# Designing a helical minibinder for a Nocardioides tyrosine phosphatase

The target is a protein-tyrosine-phosphatase from Nocardioides, a member of the enzyme class that removes phosphate from phosphotyrosine. The site includes a helical stretch where nonpolar side chains lie among charged ones, together with a neighboring arginine-bearing loop. The starting minibinder, 94 residues long, meets this surface with its second and third helices.

Target sequence: MTEPLHVLFVCTANICRSPFMELLARELADGGLEVSSAGTHGLPDHPMDPAMTVGLTRRGVAHDSFRSRPLTADLVDTADLVLTAEVAHRRLILDQQPGAFRKVFTLGQFASAVPDADGTTGRALVELVGTRRPPASASLDVDDPYRRGPERATACGDRIEALLRVVVPALTTSGRISA

Starting binder sequence: SEEIEEIIRNLRELMERSRKEIRIVRKEARELGGKEGRERRRELKQLKIYLRDLRAMLKIAERLGREPPGEDYYEFLRYSKRYVRRELEAVRRR

Here is the predicted structure of the unmutated complex.
Amino acid sequence: MTEPLHVLFVCTANICRSPFMELLARELADGGLEVSSAGTHGLPDHPMDPAMTVGLTRRGVAHDSFRSRPLTADLVDTADLVLTAEVAHRRLILDQQPGAFRKVFTLGQFASAVPDADGTTGRALVELVGTRRPPASASLDVDDPYRRGPERATACGDRIEALLRVVVPALTTSGRISA
Amino acid sequence: SEEIEEIIRNLRELMERSRKEIRIVRKEARELGGKEGRERRRELKQLKIYLRDLRAMLKIAERLGREPPGEDYYEFLRYSKRYVRRELEAVRRR
């Protein structure tokens, strides 16, 4: 009896990076993951930033029903895996909830460990990455695109897609692991 | 190092206490029906996740204790010390 993993994406405001991560990951997983997002300083009930919605529309991903929310301790506790945009978000979460240490990573950090996992997937992958613990480096961060123009928003979306195309297949519960 | 060995000892104590609690809640989940039985089965699931998390932390601590300290060693100590202290205090208050 395998239930899909619960993956929580986190950025600051929950209007640019983490909604893009959530909505694209949901599309890529095609029912194989339960995904959500929140912001460390998120306001409730705001739509995505328009500059980022362009990238989702181009990819055929609906976004008009998305609404932002603040991160809470319960959201972190409920998630099987928490993937943040930046090391700073990860540090904020762990300073408040140090027990989440094994399941909180930046998206870039987590993605960097997948090639070395030799086909391990799903819940076992989360445990393996938590045990090996790849270095948390700001050089792997997904940088904030907010109010930086359409070119930065496009690059952010492209970066997120590249990372999710590594991470999402590895987290799904499909029967055959991709070789 | 003395700090990682203390964390290992404390994680093992938390794990033993967790195993005892799981045995009690599993028995109650089998014996109770209706809403109360469902609540115990949900609680049992959460306790099993908690024990799995402790085991994962123990694996990390044991690996780091066998290796020269690096960046991940000091980060692990920072968060695991606060976590273990908080959990032991909570268990001792019960």

All structures here are computed, and every change in binding is a prediction rather than a measurement. Each design is made from the current lead, initially the starting binder, and compared with it.

## The helix 3 tyrosines and a binder loop

The double substitution Y79R/Y83A is predicted to bind worse. In the starting binder, Tyr79 rests against target Leu94, Pro98 and Phe101, while Tyr83 covers Pro98 and Gly99. The variant has no reliably modelled binding mode. A charged arginine and a small alanine probably cover this nonpolar patch poorly, although their effects cannot be separated.

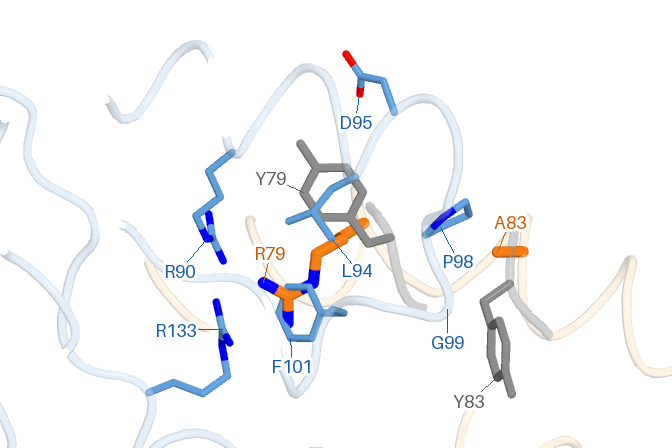
Y79R/Y83A overlaid on the earlier pose near target Leu94, Pro98 and Phe101, with old side chains gray, new ones orange and target residues blue. Only one of the repeated predictions is pictured each time, with dashes for its possible hydrogen bonds; only those that persist from model to model count as bonds in the text.

With G33D, predicted affinity is essentially unchanged. This binder loop position makes no lasting contact with the target as either glycine or aspartate, so the added charge has no partner there. The starting binder remains the current lead.

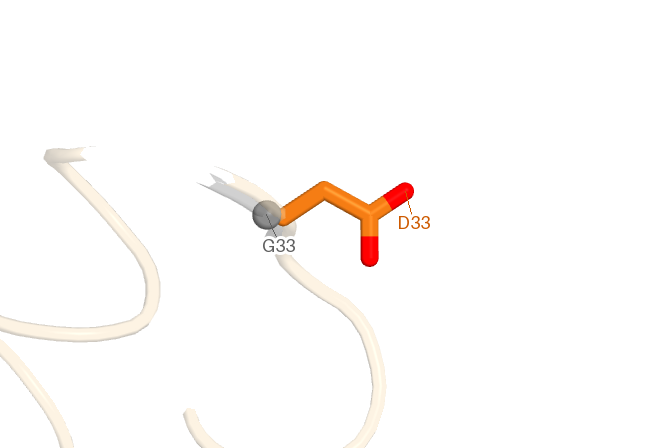
G33D, with the old binder laid onto the new pose and no target residue close enough to draw.

## Helix 2 and its surroundings

I60V/R78Q gives a predicted loss. Binder Ile60 lies against target Gly130, Thr131 and Arg133, and binder Arg78 forms a salt bridge with target Asp95. Valine is one carbon smaller and glutamine is uncharged, so either could weaken the interface, but the variant's placement is too uncertain to tell.

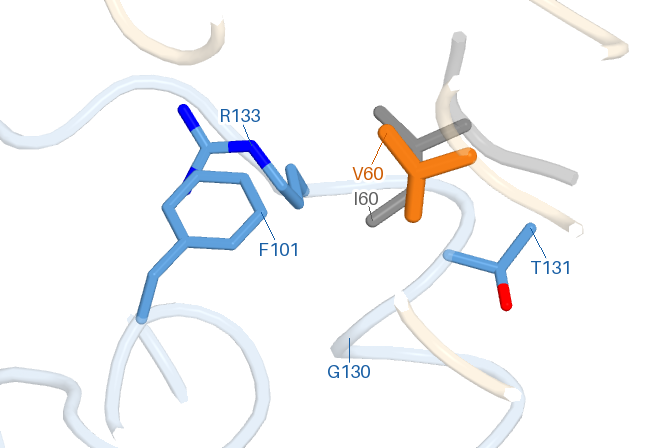
The I60V substitution beside target Phe101, Gly130, Thr131 and Arg133.

Predicted affinity increases with R17E. Neither arginine nor glutamate at this helix 1 position holds a contact with the target, although binder Arg86 now touches target Pro98. The charge reversal may act indirectly, through the binder's fold or overall charge; the contacts offer no clear explanation. This design becomes the current lead.

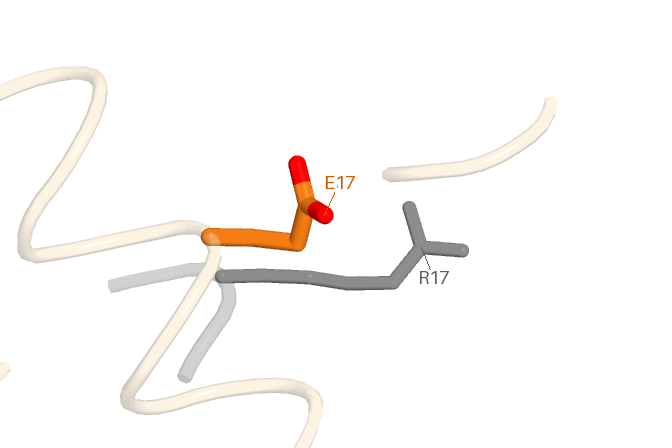
R17E, with no target residue near enough to be shown.

The R52S design is predicted to bind worse. Binder Arg52 sits near target Arg102 and Arg123, so removing its positive charge might be expected to relieve repulsion. Yet the serine variant cannot be placed on the target with confidence. The contacts leave this loss unexplained, a reminder that nearby like charges do not make a residue dispensable.

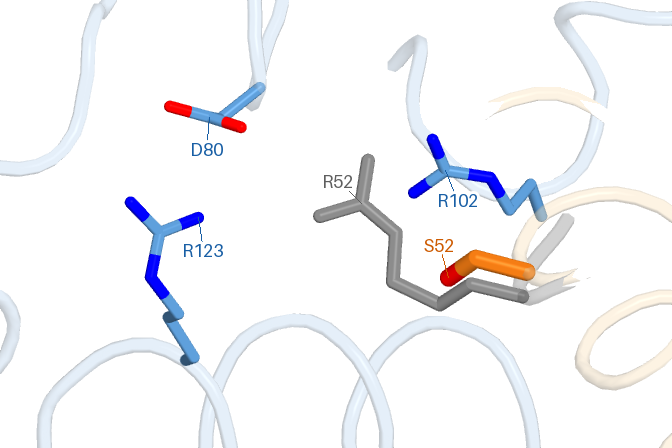
R52S overlaid on the earlier pose, near target Asp80, Arg102 and Arg123.

## Binder position 63 and the nonpolar patch

For R63Y, predicted affinity decreases. Binder Arg63 lies along target Thr131 and Arg132 and donates a hydrogen bond to the Thr131 backbone. Tyrosine keeps the packing but loses that bond. The missing bond may matter in this pose, or the rigid ring may suit the spot less well than a flexible, charged chain.

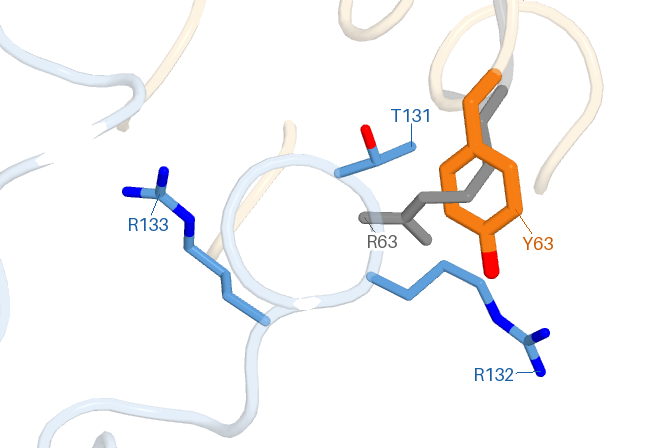
R63Y next to target Thr131, Arg132 and Arg133.

R63K/Y79L produces a large predicted gain. Binder Lys63 only grazes target Arg102 and Thr131, so the backbone hydrogen bond is evidently not essential. Binder Leu79 keeps the tyrosine's contacts with target Leu94 and Phe101 but gives up Pro98.

The binder also shifts on the target. Its Lys45 gains a salt bridge with target Asp74, and its Ile49 settles against Ala73 and Asp74. Two salt bridges disappear, from binder Asp53 to target Arg102 and from binder Lys59 to target Glu127. A compact, nonpolar leucine may permit a better overall fit, but neither substitution is tested alone, so the credit belongs to the pair. Both are carried forward in the current lead.

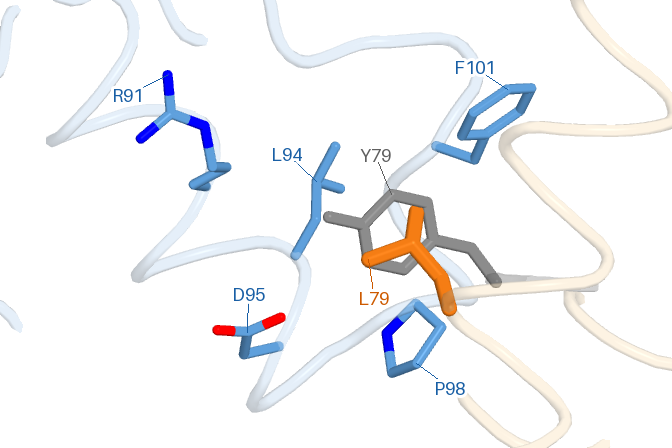
The Y79L substitution among target Arg91, Leu94, Asp95, Pro98 and Phe101.

## The start of helix 3 and the flanking contacts

E71H leaves predicted binding about the same. Binder Glu71 makes only glancing contact with target Arg133, whereas histidine hydrogen-bonds to its backbone and lies against both Arg133 and Pro135. Extra contacts at this edge apparently add little, and the substitution is not kept.

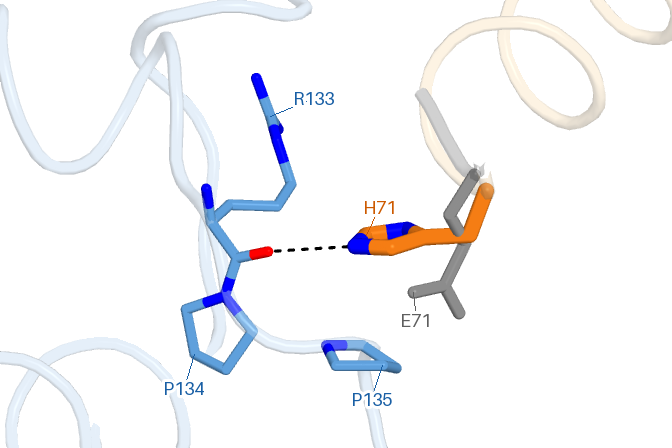
E71H beside target Arg133, Pro134 and Pro135.

I49F/F76I is predicted to bind far worse. In the current lead, binder Ile49 fits against target Ala73, Asp74 and Asp77, and binder Phe76 meets target Phe101. No dependable pose emerges for the variant. Phenylalanine may be too bulky at 49, or isoleucine may poorly replace the ring at 76. Both positions stay hydrophobic, which suggests that shape matters at one or both.

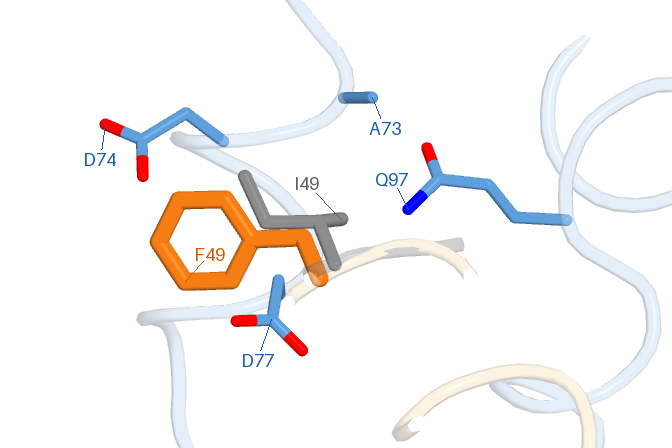
I49F overlaid on the earlier pose, near target Ala73, Asp74, Asp77 and Gln97.

Predicted affinity decreases sharply with E75K. Binder Glu75 forms salt bridges with target Arg90 and Arg133 while resting against Phe101. The variant's pose is uncertain, but the chemistry suggests a cause: lysine removes both attractions and brings a positive charge toward two arginines.

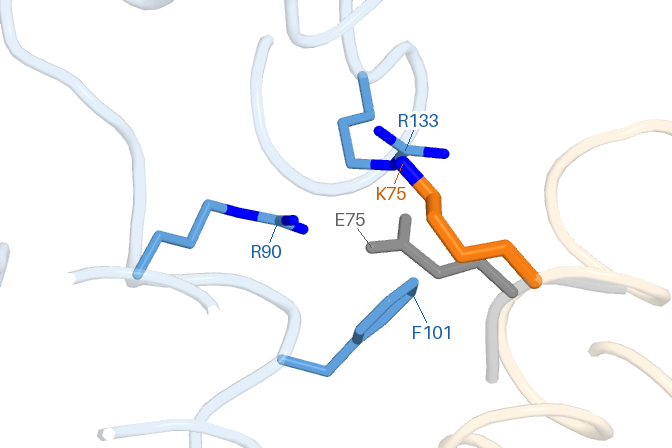
E75K overlaid on the earlier pose, with target Arg90, Phe101 and Arg133.

## Around target residues 95 to 101

The D53N design is predicted to bind better. Aspartate and asparagine at this binder position both contact target Gln97 and hydrogen-bond to the Gly99 backbone. The new contacts appear on helix 3, where binder Phe76 reaches target Pro98, Leu79 reaches Asp95, and Tyr83 reaches Gln96.

Since the shift in pose, Asp53 has lacked its salt bridge. A neutral amide plausibly keeps the hydrogen bond without the cost of drawing an unpaired charge out of water. This design becomes the current lead.

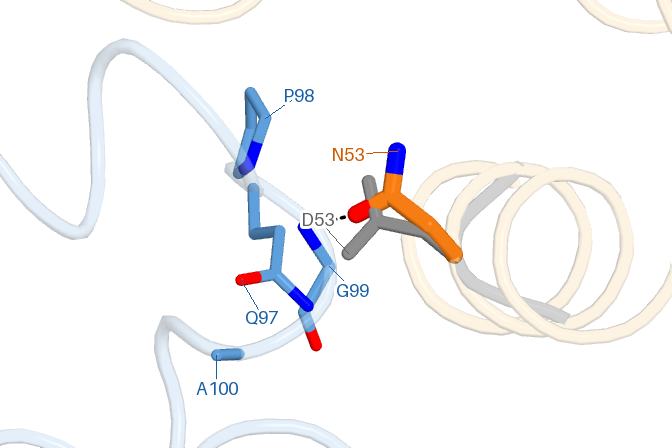
D53N against target Gln97, Pro98, Gly99 and Ala100.

## The target-facing side of helix 3

E71Y/E75I brings a predicted loss. Binder Tyr71 just brushes target Pro135, where glutamate had no persistent contact. Binder Ile75 still meets target Phe101 but cannot form the salt bridges to Arg90 and Arg133. Binder Phe76 also loses target Pro98, and Leu79 and Arg82 both lose Asp95. Given the E75K result, the missing carboxylate is the likelier cause, though this pair alone cannot establish that.

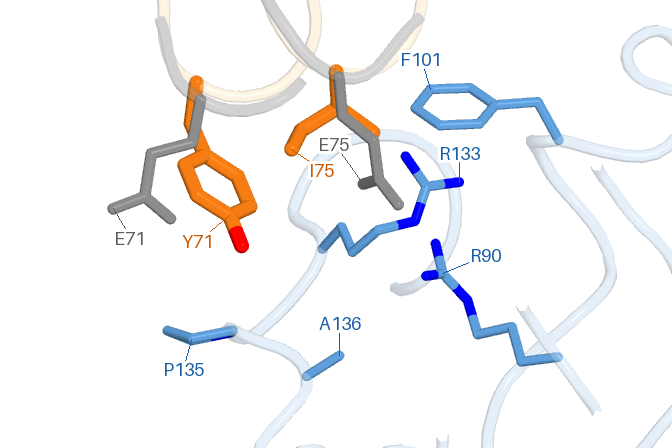
E71Y/E75I near target Arg90, Phe101, Arg133 and Pro135.

With Y83R, predicted affinity decreases. Arginine preserves the binder tyrosine's contacts with target Gln96 and Pro98 and adds hydrogen bonds to the backbone of Asp95 and Gln96. However, binder Phe76 loses Pro98, and binder Arg82 loses its salt bridge to Asp95. An aromatic ring probably seats this part of the helix better than the added hydrogen bonds do.

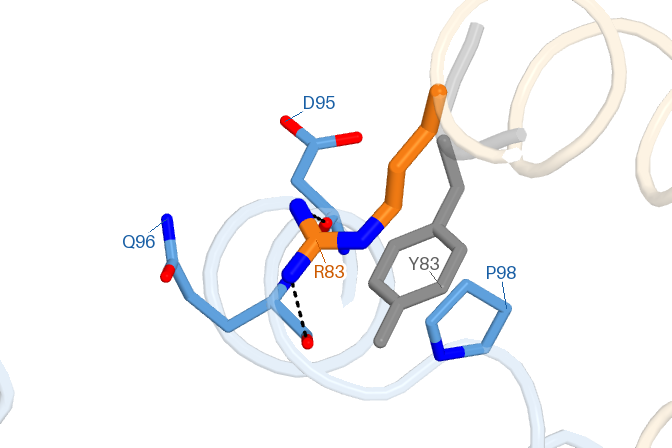
Y83R beside target Asp95, Gln96 and Pro98.

The charge reversal R82E makes no appreciable difference to predicted binding. Binder Arg82 pairs with target Asp95 but also lies near the positive Arg91, while glutamate holds no contact with either. A salt bridge from binder Asp72 to target Arg102 disappears too. Attraction and repulsion at position 82 may roughly cancel. The current lead keeps its arginine.

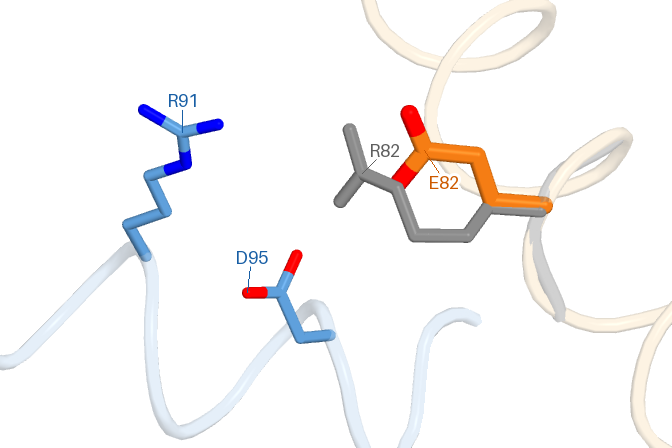
R82E with target Arg91 and Asp95.

## The end of helix 2 and the edge of the site

For A56S/L64F, predicted affinity holds roughly steady. Binder Ser56 sits against target Gly99 just as alanine does. Binder Phe64 reaches target Phe101, whereas leucine only skims Arg102. Meanwhile binder Ile60 loses Phe101, Phe76 loses Pro98, and Asp72 loses its salt bridge with Arg102. The pair seems to trade one set of contacts for another and is not carried forward.

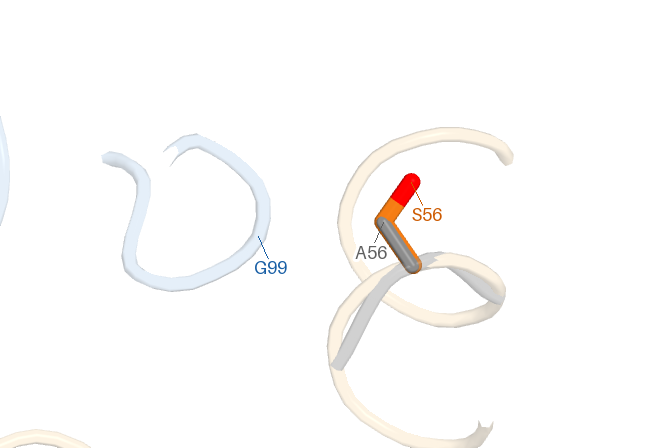
The A56S substitution facing target Gly99.

E71Y by itself is predicted to bind about as well as the current lead. The binder's tyrosine rests on target Pro135, where glutamate makes no stable contact, but like histidine it brings no clear benefit and is not kept. Because E71Y/E75I was made from the same lead, this result points to E75I as the source of that predicted loss.

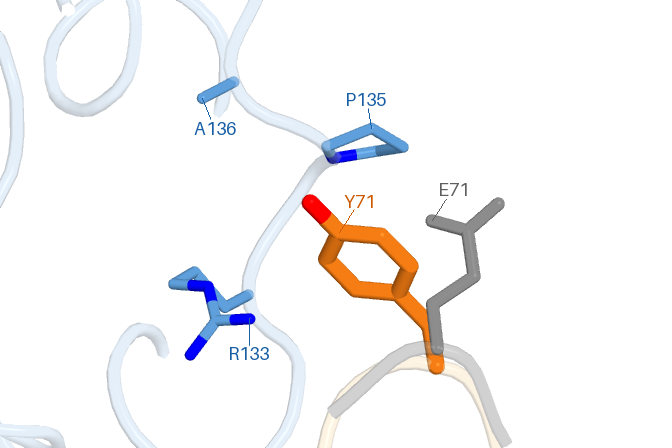
E71Y near target Arg133, Pro135 and Ala136.

## What the target asks of a binder

The best design carries R17E/D53N/R63K/Y79L. It is predicted to bind far better than the starting binder, and its interface is modelled with confidence.

Final binder sequence: SEEIEEIIRNLRELMEESRKEIRIVRKEARELGGKEGRERRRELKQLKIYLRNLRAMLKIAEKLGREPPGEDYYEFLRLSKRYVRRELEAVRRR

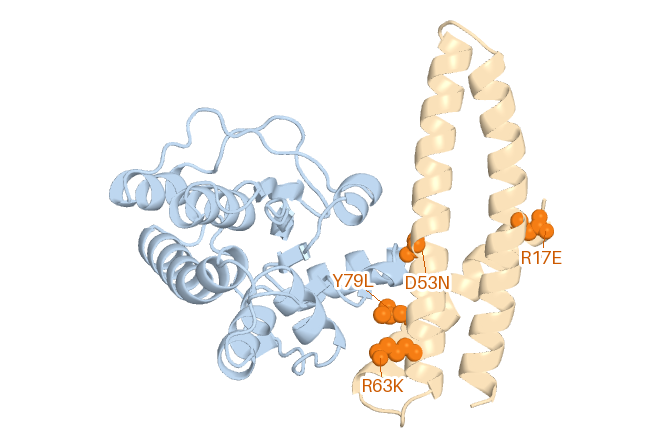
The final complex, with the target pale blue, the binder pale orange and side chains that differ from the start as orange spheres.

The predictions favor a well-fitted nonpolar center over target Leu94, Pro98, Gly99 and Phe101. Binder Met57, Ile60, Phe76, Leu79 and Tyr83 supply it, with a small residue at 56 facing Gly99. Leucine at 79, introduced together with lysine at 63, accompanies the largest predicted gain. At 53, a neutral amide is preferred for hydrogen bonding to the target backbone.

Around that center, the predictions favor matched charges. The clearest need is an acidic side chain at binder position 75, facing target Arg90 and Arg133. In the final model, binder Asp72 also pairs with target Arg102 and Arg133. On the other flank, binder Lys45 and Arg52 meet target Asp74 and Asp77, with Ile49 fitted alongside. Binder positions 33, 71 and 82 tolerate the substitutions tried.

The predictions argue against lysine or isoleucine at binder position 75, arginine at 83 and the I49F/F76I pair. In the earlier pose they also disfavor serine at 52, tyrosine at 63, Y79R/Y83A and I60V/R78Q. Added contacts at the rim are not enough by themselves to raise predicted affinity.